# Side-chain requirements of an antibody Fv directed at fluorescence recovery protein

The target is fluorescence recovery protein from an unclassified Synechococcus, a cyanobacterial protein that helps switch off photoprotection by the orange carotenoid protein. The site is largely helical. It comprises a lysine-rich final helix, the hydrophobic C-terminus and a neighbouring basic patch. All effects on binding described here, like the structures used to interpret them, are computed rather than measured.

Target sequence: MTQVDWPSTETEIARKAFHKGNERAVTVLIGVIQTKSQSLNSLESVCSLHDYLSTERYEIEGRMEFNYDTILFSLAEMMKRNLIEATDLQGLDPKKVSKIKAMSLF

Starting Fv: VH: QVQLVQSGAEVKKPGASVKVSCKASGYTSTNYSMHWVRQAPGQGLEWMGRIDFLYDTKKYAPRLQDRVTMTRDTSTSTVYMELSSLRSEDTAVYYCARLSMERYGYWGQGTTVTVSS VL: DVVMTQSPLSLPVTLGQPASISCKSSQSLLLYDDKYGLNWFQQRPGQSPRRLIYEGSNRDSGVPDRFSGSGSGTDFTLKISRVEAEDVGVYYCMQTYSEYITFGQGTRLEIK

Here is the predicted structure of the unmutated complex.
Amino acid sequence: MTQVDWPSTETEIARKAFHKGNERAVTVLIGVIQTKSQSLNSLESVCSLHDYLSTERYEIEGRMEFNYDTILFSLAEMMKRNLIEATDLQGLDPKKVSKIKAMSLF
Amino acid sequence: QVQLVQSGAEVKKPGASVKVSCKASGYTSTNYSMHWVRQAPGQGLEWMGRIDFLYDTKKYAPRLQDRVTMTRDTSTSTVYMELSSLRSEDTAVYYCARLSMERYGYWGQGTTVTVSS
Amino acid sequence: DVVMTQSPLSLPVTLGQPASISCKSSQSLLLYDDKYGLNWFQQRPGQSPRRLIYEGSNRDSGVPDRFSGSGSGTDFTLKISRVEAEDVGVYYCMQTYSEYITFGQGTRLEIK
Repeated sequence: MTQVDWPSTETEIARKAFHKGNERAVTVLIGVIQTKSQSLNSLESVCSLHDYLSTERYEIEGRMEFNYDTILFSLAEMMKRNLIEATDLQGLDPKKVSKIKAMSLF
Repeated sequence: QVQLVQSGAEVKKPGASVKVSCKASGYTSTNYSMHWVRQAPGQGLEWMGRIDFLYDTKKYAPRLQDRVTMTRDTSTSTVYMELSSLRSEDTAVYYCARLSMERYGYWGQGTTVTVSS
Repeated sequence: DVVMTQSPLSLPVTLGQPASISCKSSQSLLLYDDKYGLNWFQQRPGQSPRRLIYEGSNRDSGVPDRFSGSGSGTDFTLKISRVEAEDVGVYYCMQTYSEYITFGQGTRLEIK
């Protein structure tokens, strides 16, 4: 989808859901880091945490920018992660909501 | 080639619990959902729920949400479905399945669970 | 809940003849770009289900072209152009429109 497919009212709903999901993702990330740090007991576990953080940093940088081309995929991933709910999508075109839900099943 | 291999048949008494495993092999992606579907003898297919293997998030069928628990073990590429407070009507074949929007889906061989006094 | 209703529930067919199975949903399954959250499965006797059709009309890998899916909105059809002995089994439609998957009751295809 492109910007032409997004009326301003729908764009606002999607941006709010996207922002909420990203804020919750950071909270989840902080919790994961804290838990993994508590479990460090070897060079292997330290290297594992480093690899995890390297991957997450790259994904976080890519996820923070709202993009019309990928927003349906981004919202579906957030639903799979329980970062947003179907109620956060109220007011979007039913076809967009249905696509997001269908993508989140897989 | 992708394979889903389930644990063996179980015989249980009413009130007990059963835990069925589903081990995935033959692919490297961890970003997928595993679904559980059951089929009572002579009956149709009933969707029980799904677990997202990557994110460990779950969605359960409303009829079963009080009794079903799904978990996964990333180190063994295995998902589990546990059904508690078993009743005779829970007698069924239980399938794990990767239902994909891509061109193909994969089903386990099924696990027969018999609940009898 | 999205209710899926199949007809007929039992379908005796002569070998080599066409077969047609209907699936109706309680609400539209339209997603986007004219795709539908509707799938067809085959379960041969004693086997796990196998997907035949996804997104309403797309044949899954390895599925013979005598199987075709069609329909729109709430009304969907699975057709078998010429029934073969190996087609005996139960056929299910399944919706992936809702976050809660539901199946039709199944249509048992038998050879007369």

Binder residues carry the prefix H: for the heavy chain or L: for the light chain, and unprefixed residues belong to the target. Numbering is sequential along each chain and follows no antibody scheme. Each variant is compared with the reference, the best design up to that point.

## The binding loops around the C-terminus and basic patch

The replacement L:p.Tyr32Asp, in CDR-L1, is predicted to weaken affinity for the target. The original tyrosine only grazes Lys99. Although an aspartate could in principle pair with that lysine, the variant yields no reliable bound structure to support such a pairing. The starting design remains the reference.

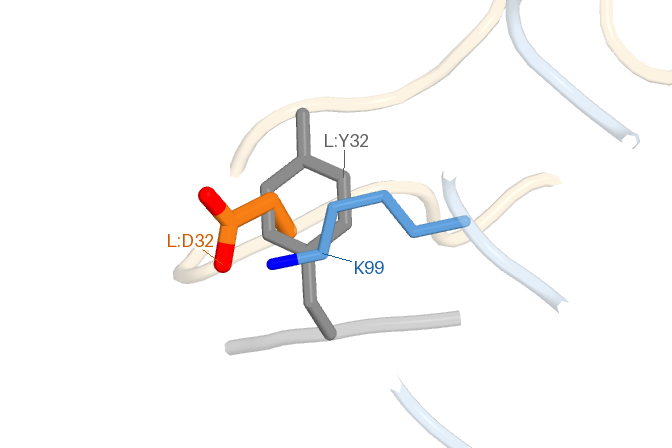
L:p.Tyr32Asp beside Lys99, with the old side chain in gray, the new one in orange and the target in blue. Throughout, dashed lines are the polar contacts of just the one model drawn; a bond that most other predictions lack is treated as absent in the text.

The H:p.Ser33Thr variant, altered in CDR-H1, is expected to lose affinity. The serine rests against the terminal Phe106, whereas the threonine cannot be placed with confidence. Since threonine retains the hydroxyl and adds a methyl group, one inference is that little spare room exists beside the target's aromatic ring. Serine is kept.

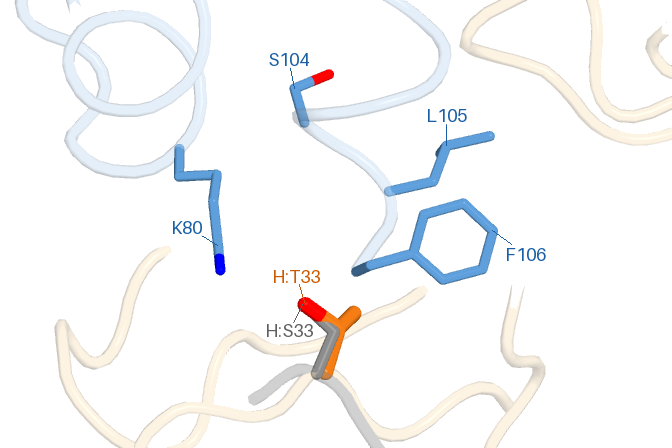
H:p.Ser33Thr with Lys80, Ser104, Leu105 and Phe106.

By prediction, the CDR-H3 variant H:p.Leu99Val should bind less tightly than the reference. This leucine also lies against Phe106. The variant's geometry is uncertain, but valine is shorter and branches nearer the backbone, so it may fail to reach the ring despite being hydrophobic. Leucine stays.

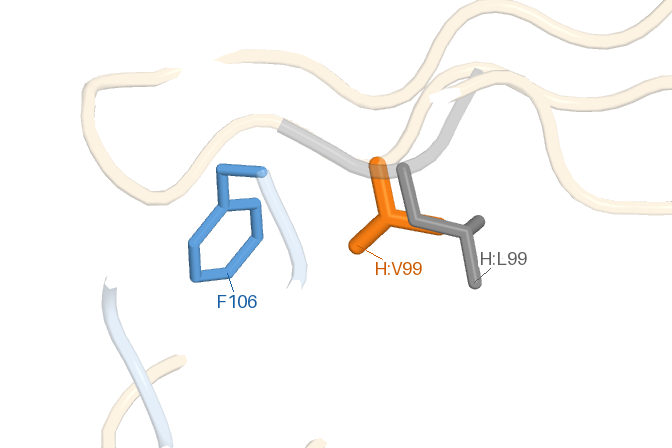
H:p.Leu99Val beside Phe106.

At the next position, H:p.Ser100Gly lowers computed binding and is set aside. The serine makes only marginal contact with Phe106, and no dependable complex emerges for glycine, so the contacts do not explain the loss. Greater backbone freedom in CDR-H3 is one possible cause.

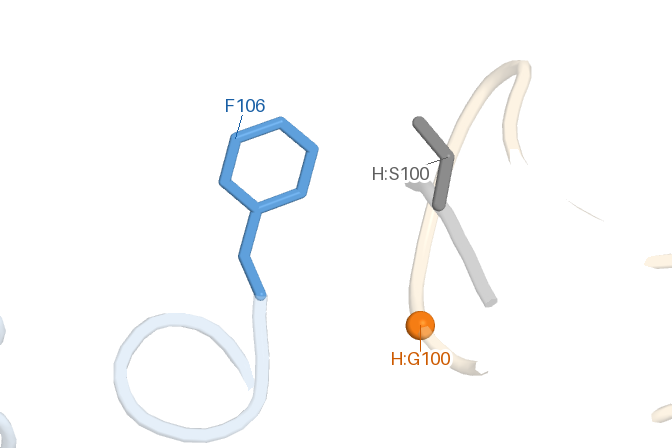
H:p.Ser100Gly near Phe106.

In CDR-L3, L:p.Tyr97Trp weakens predicted affinity. The tyrosine lies against target Ser98 and forms a hydrogen bond with it. Tryptophan has a larger ring system and no hydroxyl, which may spoil that fit, although its placement is unresolved. The reference keeps tyrosine.

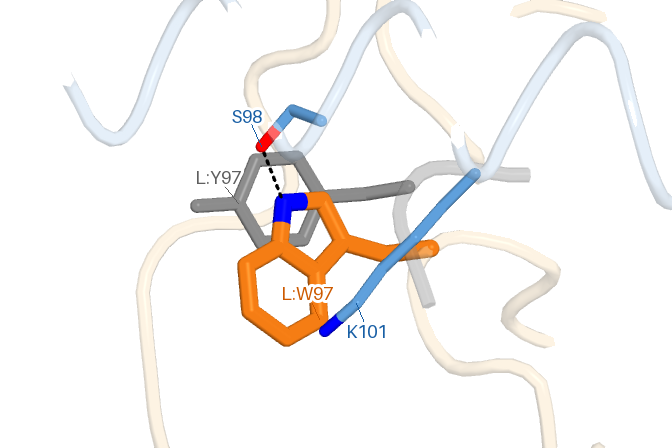
L:p.Tyr97Trp with target Ser98 and Lys101.

The H:p.Thr57Leu variant, in CDR-H2, is predicted to lose affinity and is not retained. The threonine hydrogen-bonds to the backbone of Lys80 and sits against Arg81 and Asn82. No trustworthy arrangement is obtained for leucine, but its side chain cannot form a hydrogen bond and probably suits this polar surface poorly.

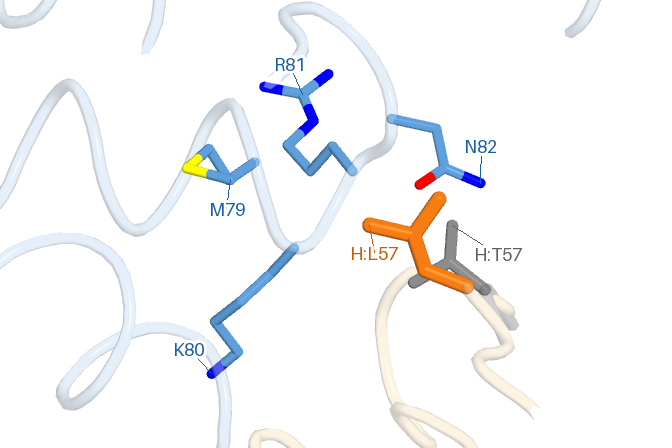
H:p.Thr57Leu superimposed on the reference pose, with Met79, Lys80, Arg81 and Asn82.

The CDR-L1 variant L:p.Leu31Ile should, as modelled, bind less tightly than the reference. Leucine meets the final helix at Ser98 and Ala102, while the contacts of isoleucine remain undetermined. The two are isomers of similar hydrophobicity, which suggests that side-chain shape matters here. The replacement is dropped.

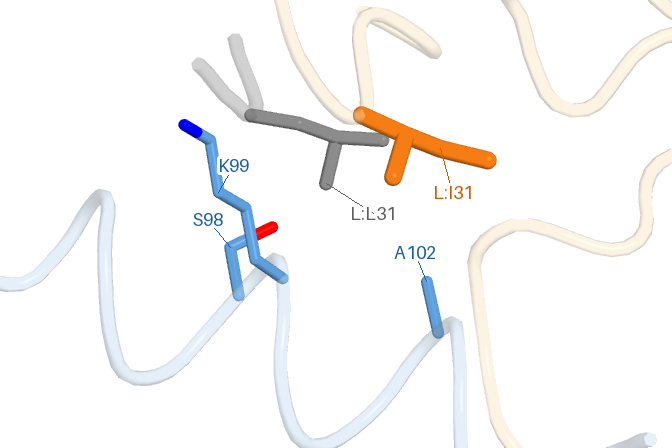
L:p.Leu31Ile with target Ser98, Lys99 and Ala102.

In the same loop, L:p.Tyr32Glu lowers predicted binding. It exchanges the tyrosine's glancing contact with Lys99 for a complex too uncertain to interpret. Glutamate reaches further than aspartate, yet both fall below the unchanged reference, so the difficulty may lie with a carboxylate at this position more than with its reach.

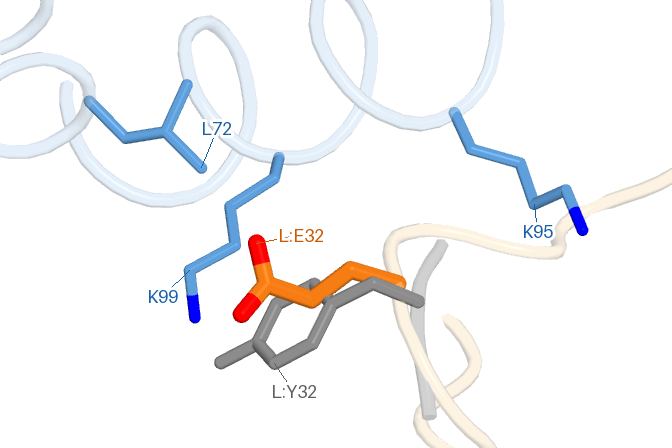
L:p.Tyr32Glu laid onto the reference pose, with Leu72, Lys95 and Lys99.

Together, H:p.Met101Pro and L:p.Tyr32Asp are predicted to weaken affinity, and neither is adopted. The CDR-H3 methionine lies across Met103 and Phe106, and the tyrosine skims Lys99, but the variant has no well-defined binding mode. Proline removes a long nonpolar side chain and constrains the backbone. Its own effect cannot be assigned, however, because the aspartate is already unfavourable alone.

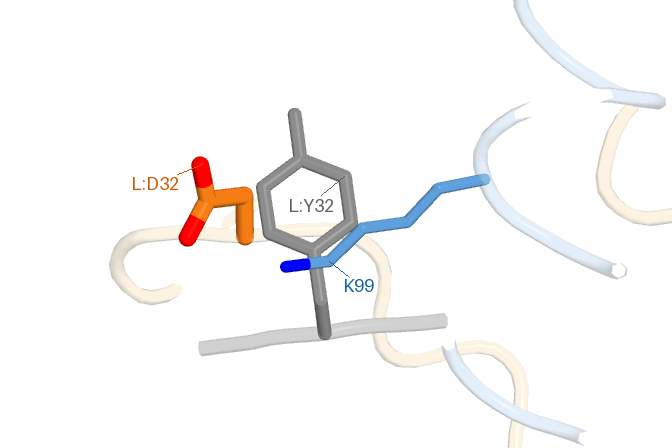
The L:p.Tyr32Asp component of the paired variant, beside Lys99.

The CDR-H1 variant H:p.His35Met is expected to lose affinity. Histidine forms a hydrogen bond to the backbone of Leu105, a polar anchor on an otherwise hydrophobic terminus. Methionine cannot be positioned reliably, but its thioether is a poor hydrogen-bonding substitute for imidazole, which plausibly accounts for the result. Histidine is retained.

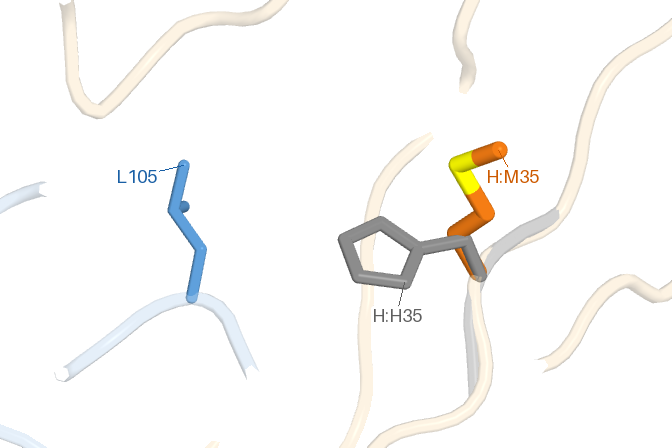
H:p.His35Met overlaid on the reference pose, beside Leu105.

According to the prediction, the L:p.Leu30Val variant should bind less tightly than the reference. This CDR-L1 leucine leans on Lys95, whose methylene groups offer a nonpolar surface. The shorter valine may not span the gap, although no credible structure is available to confirm this. Leucine remains.

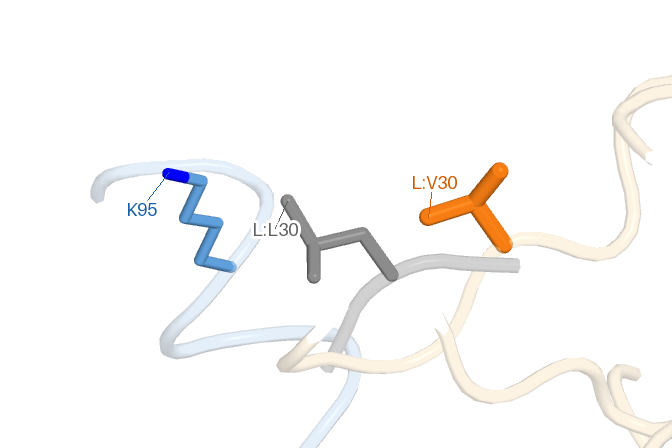
L:p.Leu30Val beside Lys95.

Combining L:p.Tyr32Glu with L:p.Tyr97Trp lowers computed binding. In the reference, the first tyrosine brushes Lys99 and the second hydrogen-bonds to target Ser98, while the new contacts cannot be established. Each replacement is unfavourable alone, and pairing them does not restore the loss, so the reference stands.

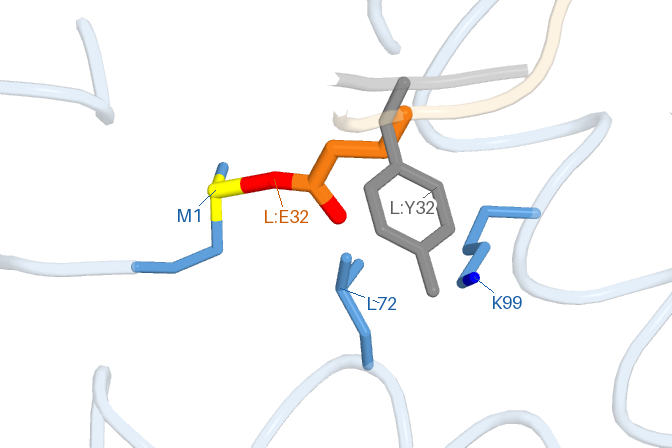
The L:p.Tyr32Glu component of the paired variant, with Met1, Leu72 and Lys99.

The replacement H:p.Met101Phe weakens predicted affinity and is not taken up. Methionine is flexible enough to conform to Met103 and Phe106. A rigid phenyl ring may accommodate them less readily, though the variant's bound geometry is unsettled. The proline-containing variant is compatible with this reading but does not test it independently.

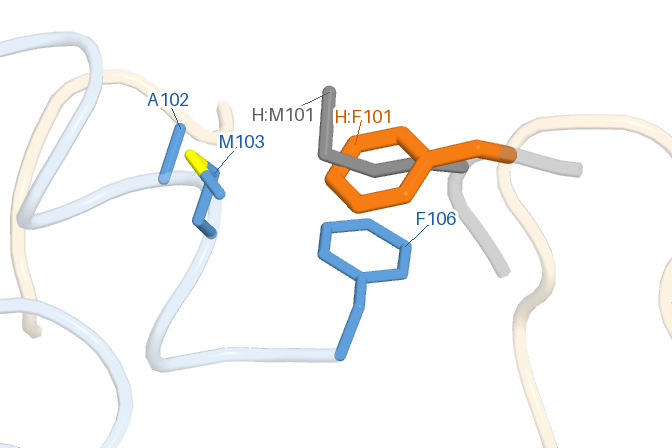
H:p.Met101Phe with Ala102, Met103 and Phe106.

In CDR-L1, L:p.Leu31His raises predicted binding by a large margin, and this variant becomes the reference. Whereas leucine contacts target Ser98 and Ala102, histidine lies against Ser98 and Lys99. Considered alongside the isoleucine result, this suggests that a flat, polar ring suits this face of the helix better than a branched hydrocarbon.

The modelled interface also shifts elsewhere. H:His35 gains contact with Phe106, H:Arg50 forms a hydrogen bond to the Leu105 backbone, and H:Asp52 settles against Lys80. In exchange, L:Leu30 loses its contact with Lys95, L:Thr96 its contact with Leu105, and L:Tyr97 its hydrogen bond to target Ser98. Part of the benefit may therefore come from a better seating of the heavy chain.

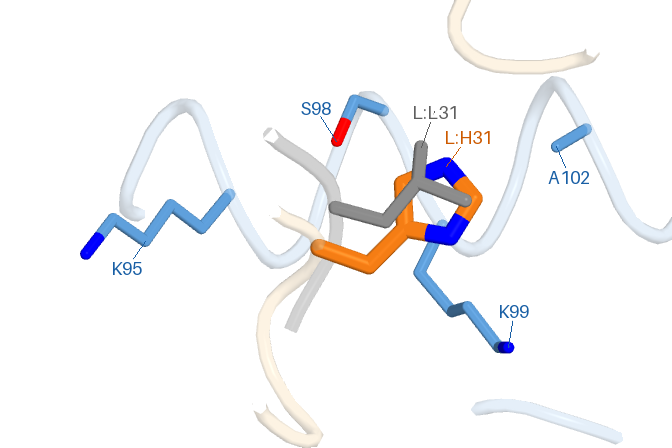
L:p.Leu31His with target Lys95, Ser98, Lys99 and Ala102.

## The light-chain tyrosines along the final helix

The joint replacement of two tyrosines, L:p.Tyr32His with L:p.Tyr97Arg, is predicted to weaken affinity greatly. In the current reference, L:Tyr32 hydrogen-bonds to Asp5 and nestles among Asp5, Leu72, Lys95 and Lys96. Histidine keeps the lysine contacts and reaches Met1, but loses Asp5 and Leu72. Meanwhile, L:Arg97 scarcely meets target Ser98, against which the tyrosine rests. Both the lost contacts and the added positive charge near a lysine-rich helix may contribute, and their shares cannot be separated. Neither replacement is kept.

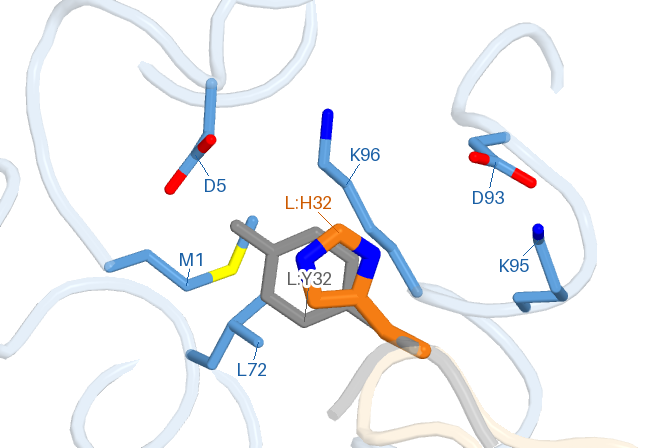
L:p.Tyr32His with Met1, Asp5, Leu72, Asp93, Lys95 and Lys96.

## The charged margins of the site

The CDR-H2 variant H:p.Tyr55Glu is expected to lose a great deal of affinity. Tyrosine lies against Lys80 and Arg81. Glutamate might seem a natural partner for both, yet it gives no convincing complex. The ring's broad packing surface may matter more than charge pairing, and nearby acidic residues such as Glu77 could repel a carboxylate. Tyrosine stays.

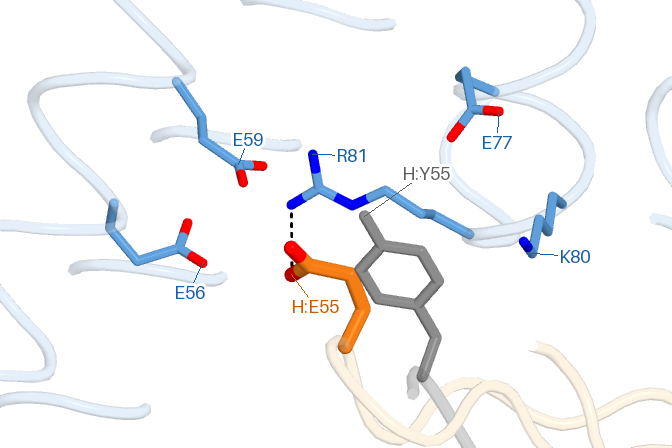
H:p.Tyr55Glu with Glu56, Glu59, Glu77, Lys80 and Arg81.

The CDR-L3 variant L:p.Ser98Asp should, by prediction, bind more tightly than the reference, and it is carried forward with L:His31. The serine only brushes Ala102 and Leu105. Aspartate touches them just as lightly while extending toward target Ser98 and Lys101. No salt bridge is evident, so direct contacts explain little, but longer-range attraction to the basic helix is a reasonable inference.

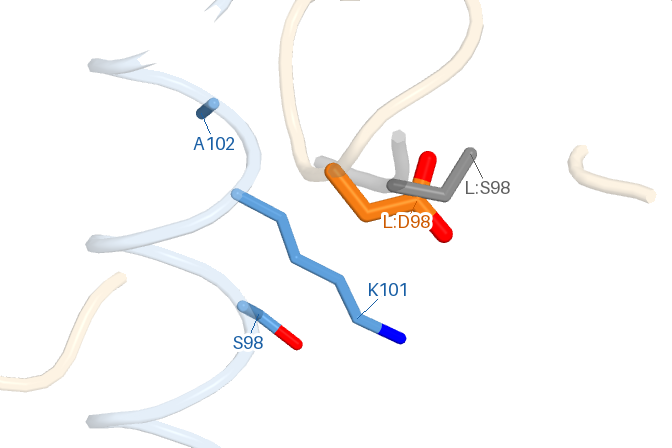
L:p.Ser98Asp with target Ser98, Lys101 and Ala102.

Introducing H:p.Leu54Lys together with L:p.Tyr32Asn raises computed binding, and both are retained. In CDR-H2, a leucine with no persistent target contact gives way to a lysine that forms a salt bridge with Glu59. In CDR-L1, the tyrosine of this reference contacts Leu72, Lys95, Lys96 and Lys99, whereas the smaller, neutral asparagine keeps only Lys95 and Lys96. The salt bridge offers a plausible explanation, but neither replacement is examined alone, so the gain belongs to the pair.

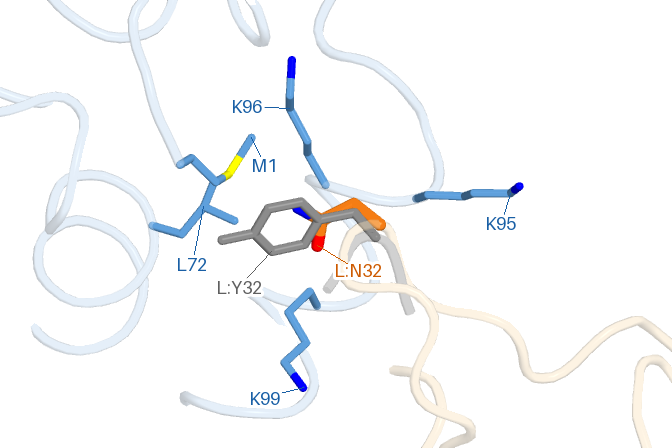
L:p.Tyr32Asn with Met1, Leu72, Lys95, Lys96 and Lys99.

## The interface as a whole

The best design overall combines H:p.Leu54Lys, L:p.Leu31His, L:p.Tyr32Asn and L:p.Ser98Asp. It is predicted to bind far better than the starting Fv, and its interface is modelled with confidence.

Final Fv: VH: QVQLVQSGAEVKKPGASVKVSCKASGYTSTNYSMHWVRQAPGQGLEWMGRIDFKYDTKKYAPRLQDRVTMTRDTSTSTVYMELSSLRSEDTAVYYCARLSMERYGYWGQGTTVTVSS VL: DVVMTQSPLSLPVTLGQPASISCKSSQSLLHNDDKYGLNWFQQRPGQSPRRLIYEGSNRDSGVPDRFSGSGSGTDFTLKISRVEAEDVGVYYCMQTYDEYITFGQGTRLEIK

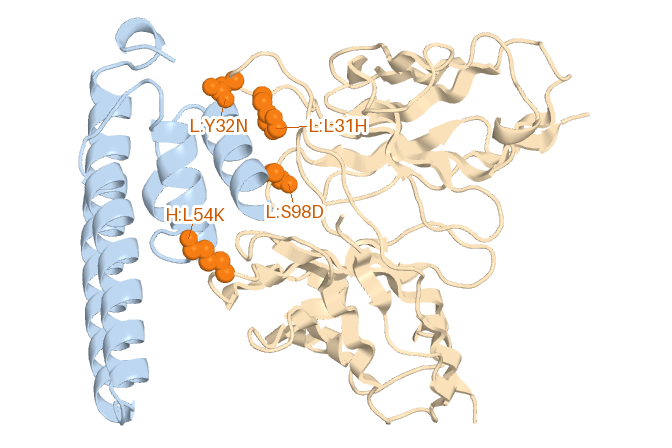
The final complex, with the target in pale blue, the binder in pale orange and the side chains that differ from the start as orange spheres.

The predictions favour a closely fitted pocket for the target's C-terminus. H:Ser33, H:His35, H:Leu99, H:Met101 and L:Thr96 surround Phe106, while H:Trp47, H:Lys59 and L:Ile101 contact Leu105. H:His35 and H:Arg50 secure the adjoining backbone with hydrogen bonds. The preferred pocket combines a small side chain at H:33, a hydrogen-bonding one at H:35 and long aliphatic ones at H:99 and H:101.

Around this pocket, the predictions favour polar groups matched to their immediate neighbours. H:Asp52 pairs with Lys80 and H:Lys54 with Glu59, H:Thr57 hydrogen-bonds to the Lys80 backbone, and H:Tyr55 offers a ring to Arg81. Along the final helix, the favoured arrangement has leucine at L:30, histidine at L:31, a neutral residue at L:32 and tyrosine at L:97. Acidic groups are placed at L:33, facing Lys99, and at L:98 and L:99, facing Lys101.

The changes to avoid, on these predictions, are shortening the contacting leucines, crowding the Phe106 pocket, placing glycine at H:100 and exchanging hydrogen-bonding side chains for nonpolar ones. Acids at L:32 and H:55 are also disfavoured, so a nearby lysine or arginine on the target is not sufficient reason to introduce a negative charge.